Interviewer: The target is a Clostridium protein containing a Rho termination factor-like N-terminal domain: MFKLKKLNVIRIVETKEEKAVLESQGFEEMGEVKPDYDNMAYNDLKQIAKDKNVEGYFSMKKEDLIAVLKGLESEGK

The starting binder is this nanobody: EVQLAESGGGLVEPGGSLRLSCAASGRTSSILGMGWGRQAPGKQRELVATIFRSGKISYVDSVKGRFTISRDNAKNTVYLQMNSLKPEDTAVYYCNALWRATSNRIAMSWGQGTQVTVSS

Predicted starting complex, target first:
């Protein structure tokens, strides 16, 4: 499964052939597309942390949410 | 459950240095990141420095260039070297761990805290 982005448009395809077609049309594979956490509103940051089921997200400072979310984006298998 | 044991606080003059240590035990293989927060009198607790499992490091801006976080994976221990200390750094410092409690829940554990006082 491959996920690709062009401007605001996201496409998900299952095969390498489909991926190559999208890339020829200007789509780029989303290897690691990170939100710009530093410029997000506090309530939006809380919603992302809620969706990731981070315990205690509701009462965290904005800067702490940013640090946690940035670190979780870099967490690998 | 992840348990945390921190040490190394104390009283120091401005410009001085302290080194904090924190050892994790319990479900240490579930740890996604470890680090330090602090709570100054009359302020909300804030994260200060975190080192994630990937090796990525985060610092709050007020300590960049002065504090260094490091990790000994064999001991499940993180250290915070605090140099060029200022009165504004006075706080209770808490070790923290971000860890995966279940397949769909991320928990944050905190130690009991160690007092750091920077005063002449």
């Amino acid at each position: 499964m491959f996920k690709l982005k062009k401007l605001n448009v996201i496409r998900i395809v299952e095969t390498k052939e489909e991926k190559a077609v999208l890339e020829s049309q200007g789509f780029e594979e989303m290897g690691e597309v990170k939100p710009d956490y530093d410029n997000m509103a506090y309530n939006d940051l809380k919603q992302i942390a809620k969706d990731k089921n981070v315990e205690g997200y509701f009462s965290m400072k904005k800067e702490d949410l940013i640090a946690v979310l940035k670190g979780l984006e870099s967490e690998g298998k | 459950e992840v348990q945390l044991a921190e040490s190394g606080g104390g009283l120091v003059e401005p410009g001085g240095s302290l080194r904090l240590s924190c050892a994790a035990s319990g479900r240490t293989s579930s740890i996604l990141g470890m680090g330090w927060g602090r709570q100054a009198p009359g302020k909300q607790r804030e994260l200060v420095a975190t080192i994630f499992r990937s090796g990525k490091i985060s610092y709050v801006d007020s300590v960049k260039g002065r504090f260094t976080i490091s990790r000994d994976n064999a001991k499940n221990t993180v250290y915070l070297q605090m140099n060029s200390l200022k009165p504004e750094d006075t706080a209770v410092y808490y070790c923290n761990a971000l860890w995966r409690a279940t397949s769909n829940r991320i928990a944050m554990s905190w130690g009991q805290g160690t007092q750091v006082t920077v005063s002449s």

How does it sit?

Designer: All structures and binding effects here are computed, not measured. Numbering runs sequentially along each chain, without an antibody scheme. Framework residues Gln44, Glu46 and Leu47 meet target Ser59, Lys61 and Asp64. CDR2 lies against the helix carrying target Gly71, Ser74 and Glu75. In CDR3, Leu98 and Ile106 cover target Val54, Val68 and Leu72, while Ile106 pairs its backbone with target Asn53 and Glu55.

Interviewer: Binder Arg105 forms a salt bridge with target Glu55. What does Arg105 to His do?

Designer: It is predicted to be neutral, so the start remains the running best. Histidine hydrogen-bonds to Glu55 and rests against it, which may compensate for the salt bridge.

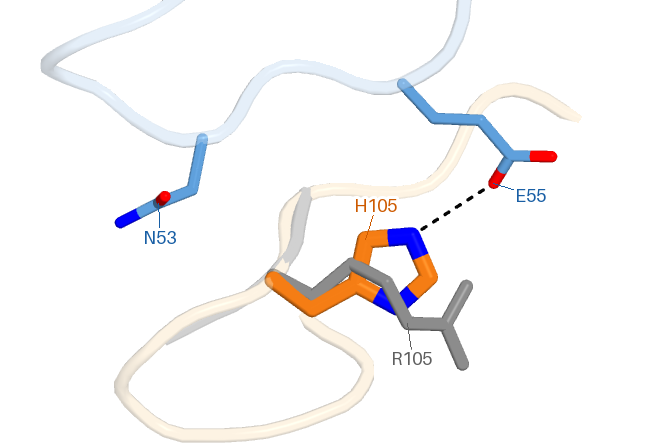
Arg105 to His near target Asn53 and Glu55, with the old side chain gray, the new one orange and target residues blue. The close-ups each come from a single predicted structure, whose polar contacts are dashed; only those that persist from model to model count as bonds in the text.

Interviewer: What about Arg105 to His with Phe52 to Trp, where CDR2 touches target Gly71?

Designer: Predicted binding is stronger, and both edits carry forward. Trp52 spans target Val68, Gly71 and Glu75, although binder Asn104 loses a hydrogen bond and binder Arg100 nears the like-charged target Lys77. Since His105 alone changes little, tryptophan probably supplies the gain, its broad ring filling the space glycine leaves on the helix.

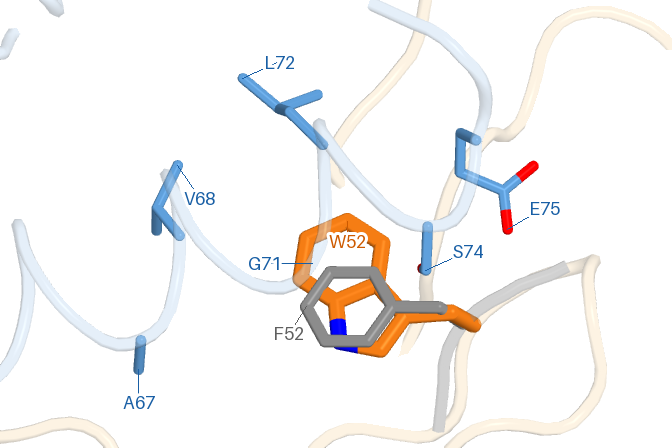
Phe52 to Trp near target Val68, Gly71 and Glu75.

Interviewer: Binder Ser54 now hydrogen-bonds to target Ser74 and Glu75. Suppose Ser54 to Tyr accompanies Trp52 to His, over target Gly71?

Designer: Predicted binding is much weaker, with no reliable placement of the binder. A smaller ring at 52 may cover the helix poorly, but tyrosine could also contribute.

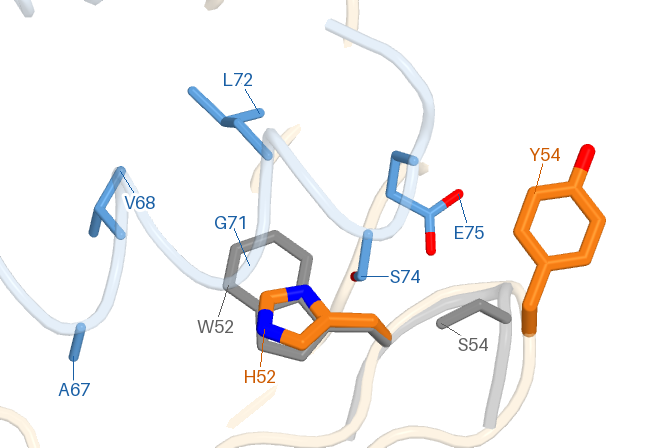
Trp52 to His and Ser54 to Tyr, overlaid on the earlier pose, near target Gly71, Ser74 and Glu75.

Interviewer: And Trp52 to Asn alone, at that patch of target Val68, Gly71 and Glu75?

Designer: That is predicted to be strongly deleterious. The pose is uncertain, but a small polar amide presumably cannot replace the indole's broad packing surface.

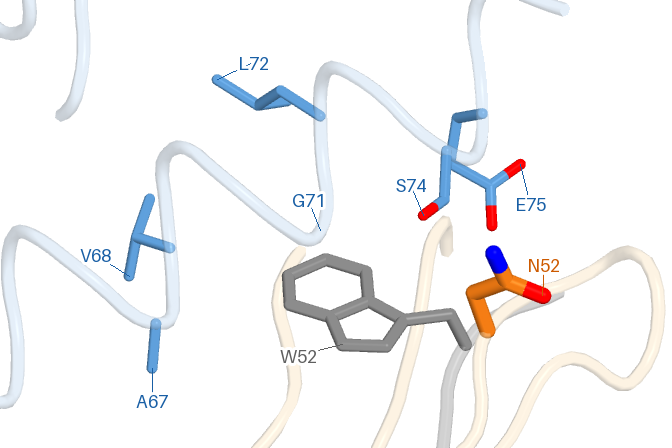
Trp52 to Asn near target Val68, Gly71 and Glu75.

Interviewer: How about Ser54 to Thr and His105 to Ser? The originals hydrogen-bond to the target's helix and its Glu55, respectively.

Designer: The design is inferior by the score, and its contacts are unresolved. Threonine's extra methyl might crowd CDR2, or serine might fall short of Glu55.

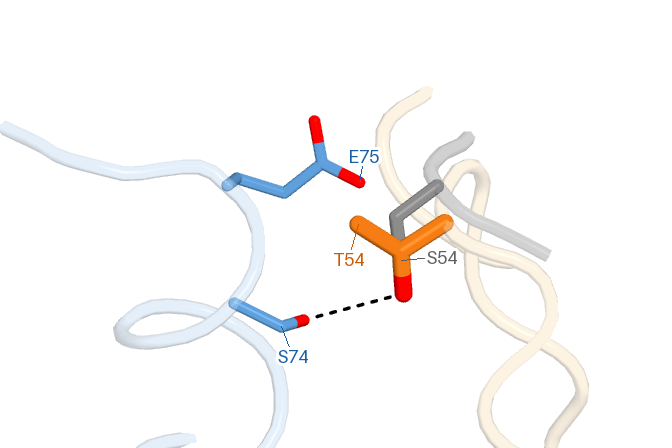
Ser54 to Thr near target Ser74 and Glu75.

Interviewer: Binder Arg53 forms a salt bridge with target Glu75, and binder Ala107 grazes target Glu55. What of Arg53 to Phe with Ala107 to Arg?

Designer: Together they are predicted to destabilize the complex. No dependable pose emerges. Removing CDR2's charge pair is a plausible cause, though added bulk in CDR3 may matter too.

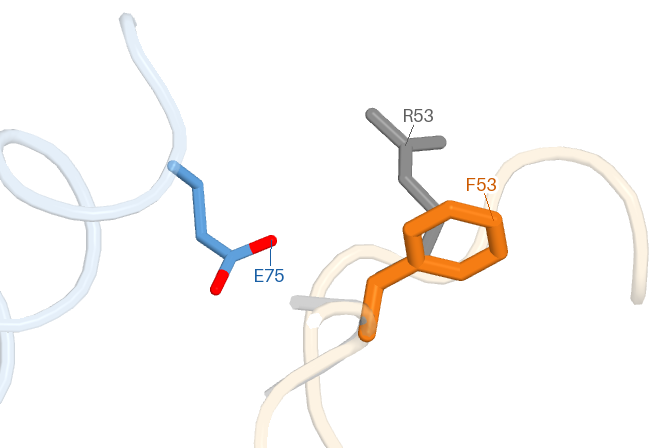
Arg53 to Phe near target Glu75.

Interviewer: Take Ser54 to Thr with Lys56 to Gly. Both original CDR2 residues contact target Ser74.

Designer: Predicted binding is weaker, and the binder shifts. Thr54 only skims target Ala67 and Gly71, and Gly56 has no lasting partner. Binder Trp52 reaches target Asp64 and binder Leu32 meets target Leu72, but the framework lets go of target Ser59 and Lys61. The original pair may help keep the whole binder aligned.

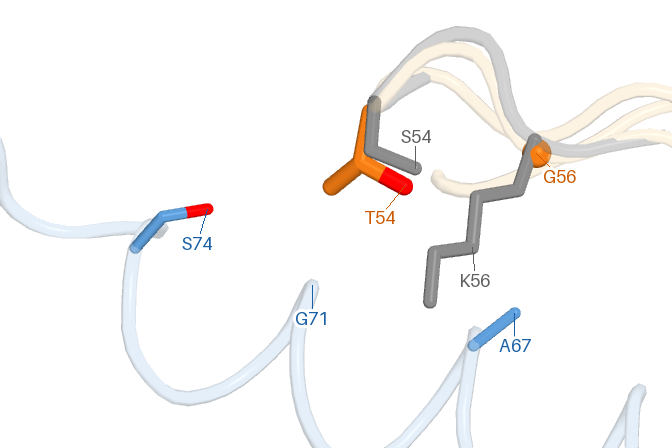
Ser54 to Thr and Lys56 to Gly near target Ala67, Gly71 and Ser74, with the old binder overlaid on the new pose.

Interviewer: What about Arg53 to Glu and Ile106 to Asn? The arginine pairs with target Glu75, and the isoleucine sits against target Val54 and Leu72.

Designer: The combination is predicted to be harmful, leaving the placement unclear. Glutamate could repel Glu75, and asparagine would bring a polar group to a hydrophobic patch. Their effects cannot be separated.

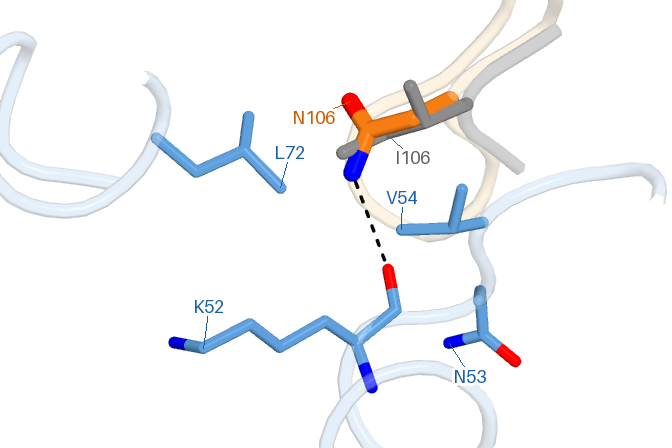
Ile106 to Asn near target Val54 and Leu72.

Interviewer: And Ser54 to Trp, at the hydrogen bonds to target Ser74 and Glu75, plus Ala107 to Val, at the edge of target Glu55?

Designer: This design is inferior by the score. Both side chains grow, so crowding is possible, but there is no trustworthy pose to show it.

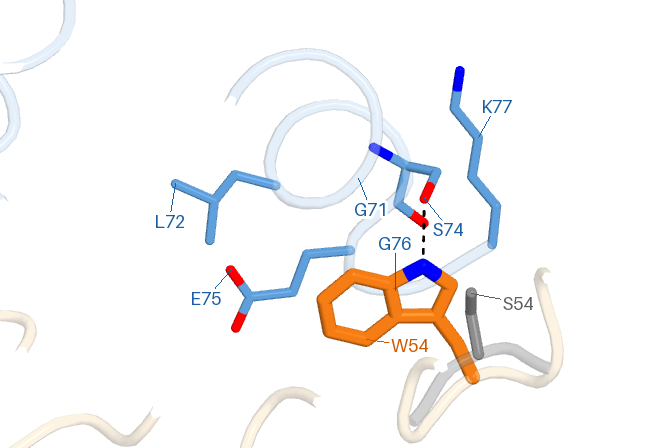
Ser54 to Trp near target Ser74 and Glu75.

Interviewer: At that same serine, consider Ser54 to Arg, along with Leu98 to Glu, where CDR3 touches target Leu72.

Designer: Predicted binding is about the same, so the running best stands. Arg54 forms a salt bridge with target Glu75, while Glu98 just brushes target Val68. Binder Trp52, Lys56 and Asn104 gain contacts, and His105 releases target Glu55. Gains and losses may cancel.

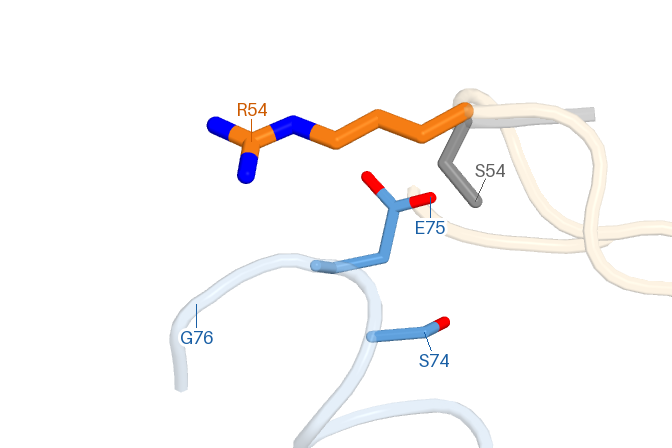
Ser54 to Arg near target Ser74 and Glu75.

Interviewer: What does Leu98 to Met do to that contact with target Leu72?

Designer: It is predicted to be harmless, but is not kept. Methionine touches target Val68 and Leu72, and binder Lys56 reaches target Lys70. One hydrophobic chain seems to substitute for another.

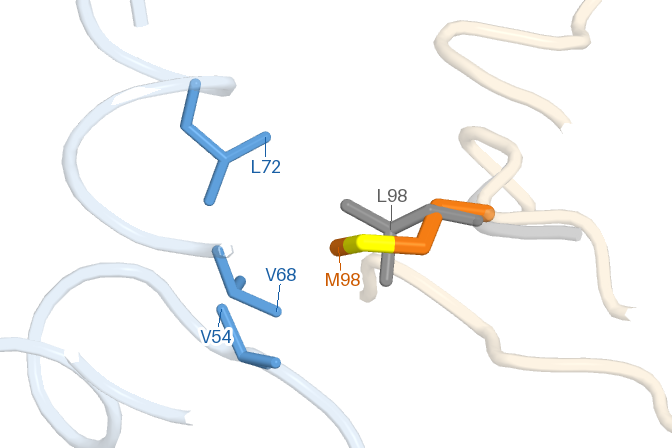
Leu98 to Met near target Val54, Val68 and Leu72.

Interviewer: And Leu98 to Phe, again at target Leu72, with Ser58 to Tyr, at a CDR2 position lacking a steady partner?

Designer: The pair is predicted to stabilize the complex and joins the running best. Tyr58 lies against target Ala67, Phe98 against target Val68, and Trp52 now reaches target Leu72. The rings probably extend coverage of the helix's nonpolar face, though neither edit can take sole credit.

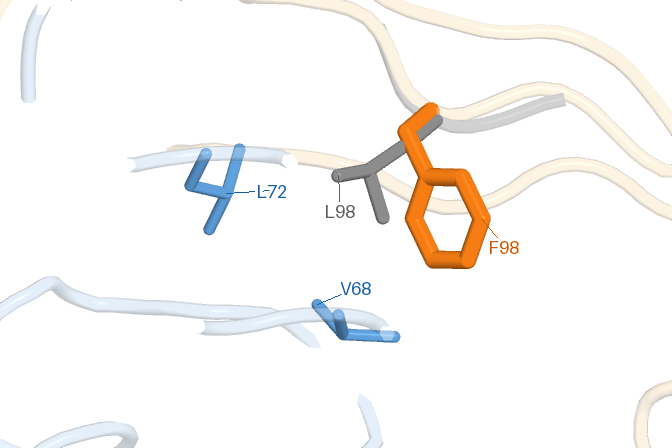
Leu98 to Phe near target Val68 and Leu72.

Interviewer: Binder Trp52 covers target Gly71, Leu72 and Glu75, and binder Ile106 covers target Val54 and Leu72. What happens with Trp52 to Tyr and Ile106 to Val?

Designer: Predicted binding is far weaker, and the binder finds no convincing position. Both edits are conservative, but both shrink side chains around Leu72, which may loosen the core.

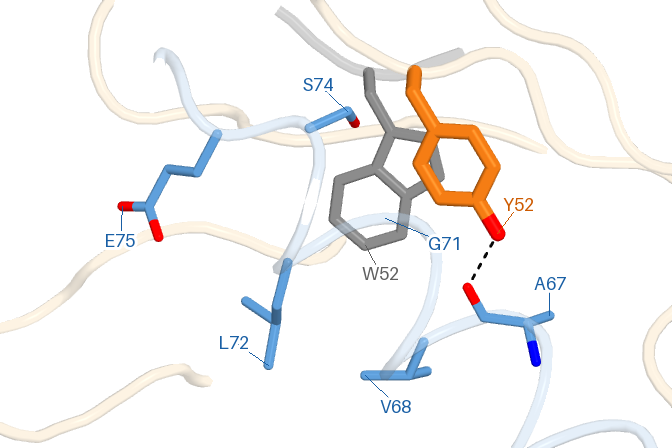
Trp52 to Tyr near target Gly71, Leu72 and Glu75.

Interviewer: Binder Lys56 lies along target Lys70 and Ser74. How does Lys56 to Phe fare?

Designer: It is predicted to be beneficial and is kept. Phe56 retains both contacts and adds target Gly71, although binder Arg53 approaches the like-charged target Lys77. The ring likely fits the helix better, and removing a positive charge beside Lys70 may help.

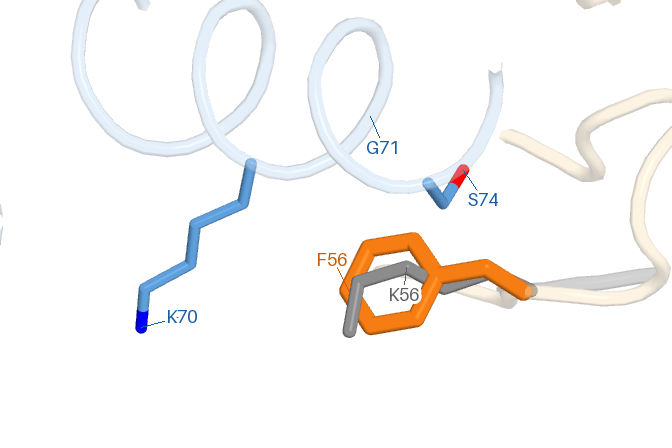
Lys56 to Phe near target Lys70, Gly71 and Ser74.

Interviewer: Suppose Trp52 to Asn, over target Gly71, comes with Asn104 to Thr, where the binder's backbone hydrogen-bonds to target Asn53?

Designer: That design is far inferior by the score, with no credible pose. Asn52 alone already brings a large predicted loss, so it probably suffices here. Threonine's effect remains unknown.

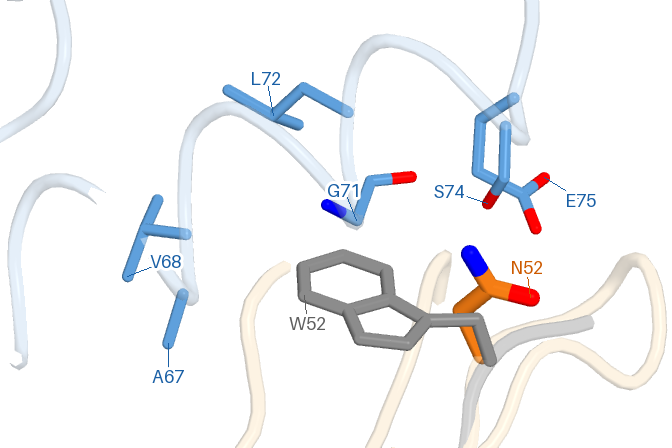
Trp52 to Asn, overlaid on the earlier pose, near target Gly71, Leu72 and Glu75.

Interviewer: In CDR3, Ser103 has no consistent contact, and Met108 makes a backbone hydrogen bond to target Glu55. What about Ser103 to Gly with Met108 to Ile?

Designer: They are predicted to be helpful, and both carry forward. Ile108 keeps that bond and also nestles against Glu55, while binder His105 replaces Asn104 in hydrogen-bonding to target Asn53. The gain could reflect isoleucine's packing, glycine's freedom to turn the loop, or both.

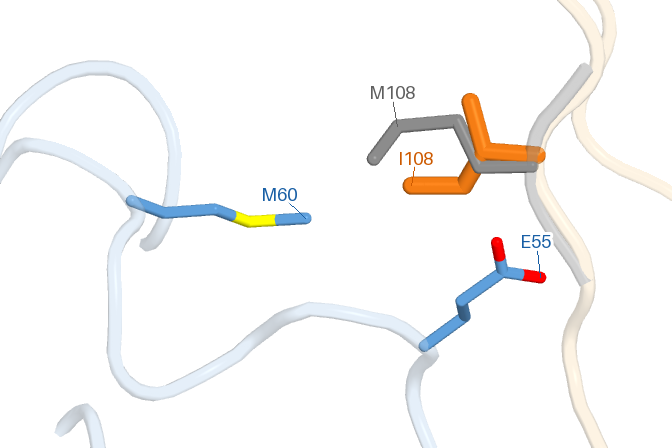
Met108 to Ile near target Glu55 and Met60.

Interviewer: And Trp52 to Asp with Arg100 to Leu? The tryptophan covers target Gly71, Leu72 and Glu75, and the arginine sits near target Lys77.

Designer: The pair is predicted to destabilize the complex greatly, and its contacts cannot be assigned. Aspartate likely sacrifices the ring's packing and may repel Glu75, outweighing any relief from removing arginine's charge.

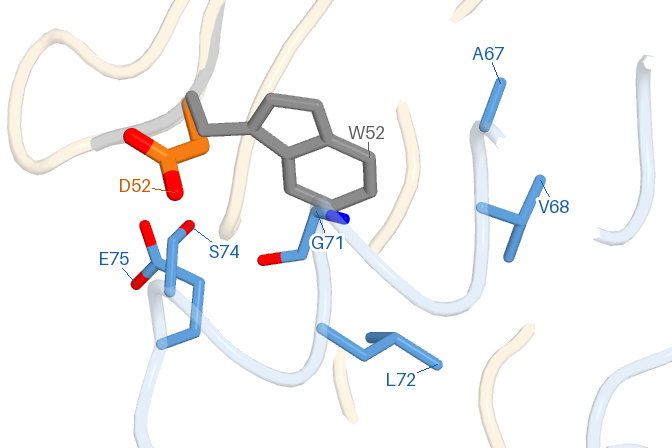
Trp52 to Asp, overlaid on the earlier pose, near target Gly71, Leu72 and Glu75.

Interviewer: Which design is best overall?

Designer: The one combining Phe52 to Trp, Lys56 to Phe, Ser58 to Tyr, Leu98 to Phe, Ser103 to Gly, Arg105 to His and Met108 to Ile. Its predicted binding is much stronger than the start's, with moderate confidence in the modelled interface. Its sequence is: EVQLAESGGGLVEPGGSLRLSCAASGRTSSILGMGWGRQAPGKQRELVATIWRSGFIYYVDSVKGRFTISRDNAKNTVYLQMNSLKPEDTAVYYCNAFWRATGNHIAISWGQGTQVTVSS

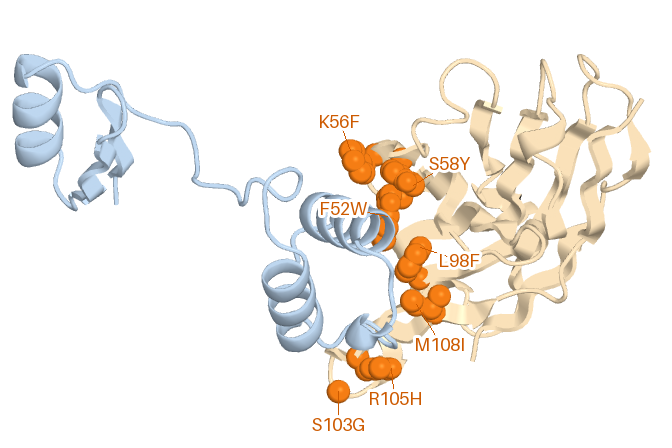
The final complex, with the target pale blue, the binder pale orange and side chains that differ from the start as orange spheres.

Interviewer: What does this target want from a binder?

Designer: The predictions favor aromatic cover along the target's helix from Ala67 to Glu75. Binder Trp52 is central and Phe56 adds to it, with Tyr58 and Phe98 supported as a pair. Beside them, binder Arg53 and Ser54 supply a positive charge and hydrogen bonds for target Glu75.

In CDR3, the favored design keeps hydrophobic Ile106 and its backbone pairing, and adds Gly103 and Ile108 together. Position 105 accepts arginine or histidine. Framework Gln44, Glu46 and Leu47 retain their contacts around target Lys61 and Asp64.

Above all, the predictions argue against replacing Trp52 with something smaller or more polar. They also disfavor designs that lose Arg53, shrink Ile106, or put threonine or an aromatic residue at binder position 54, though those warnings rest on paired edits.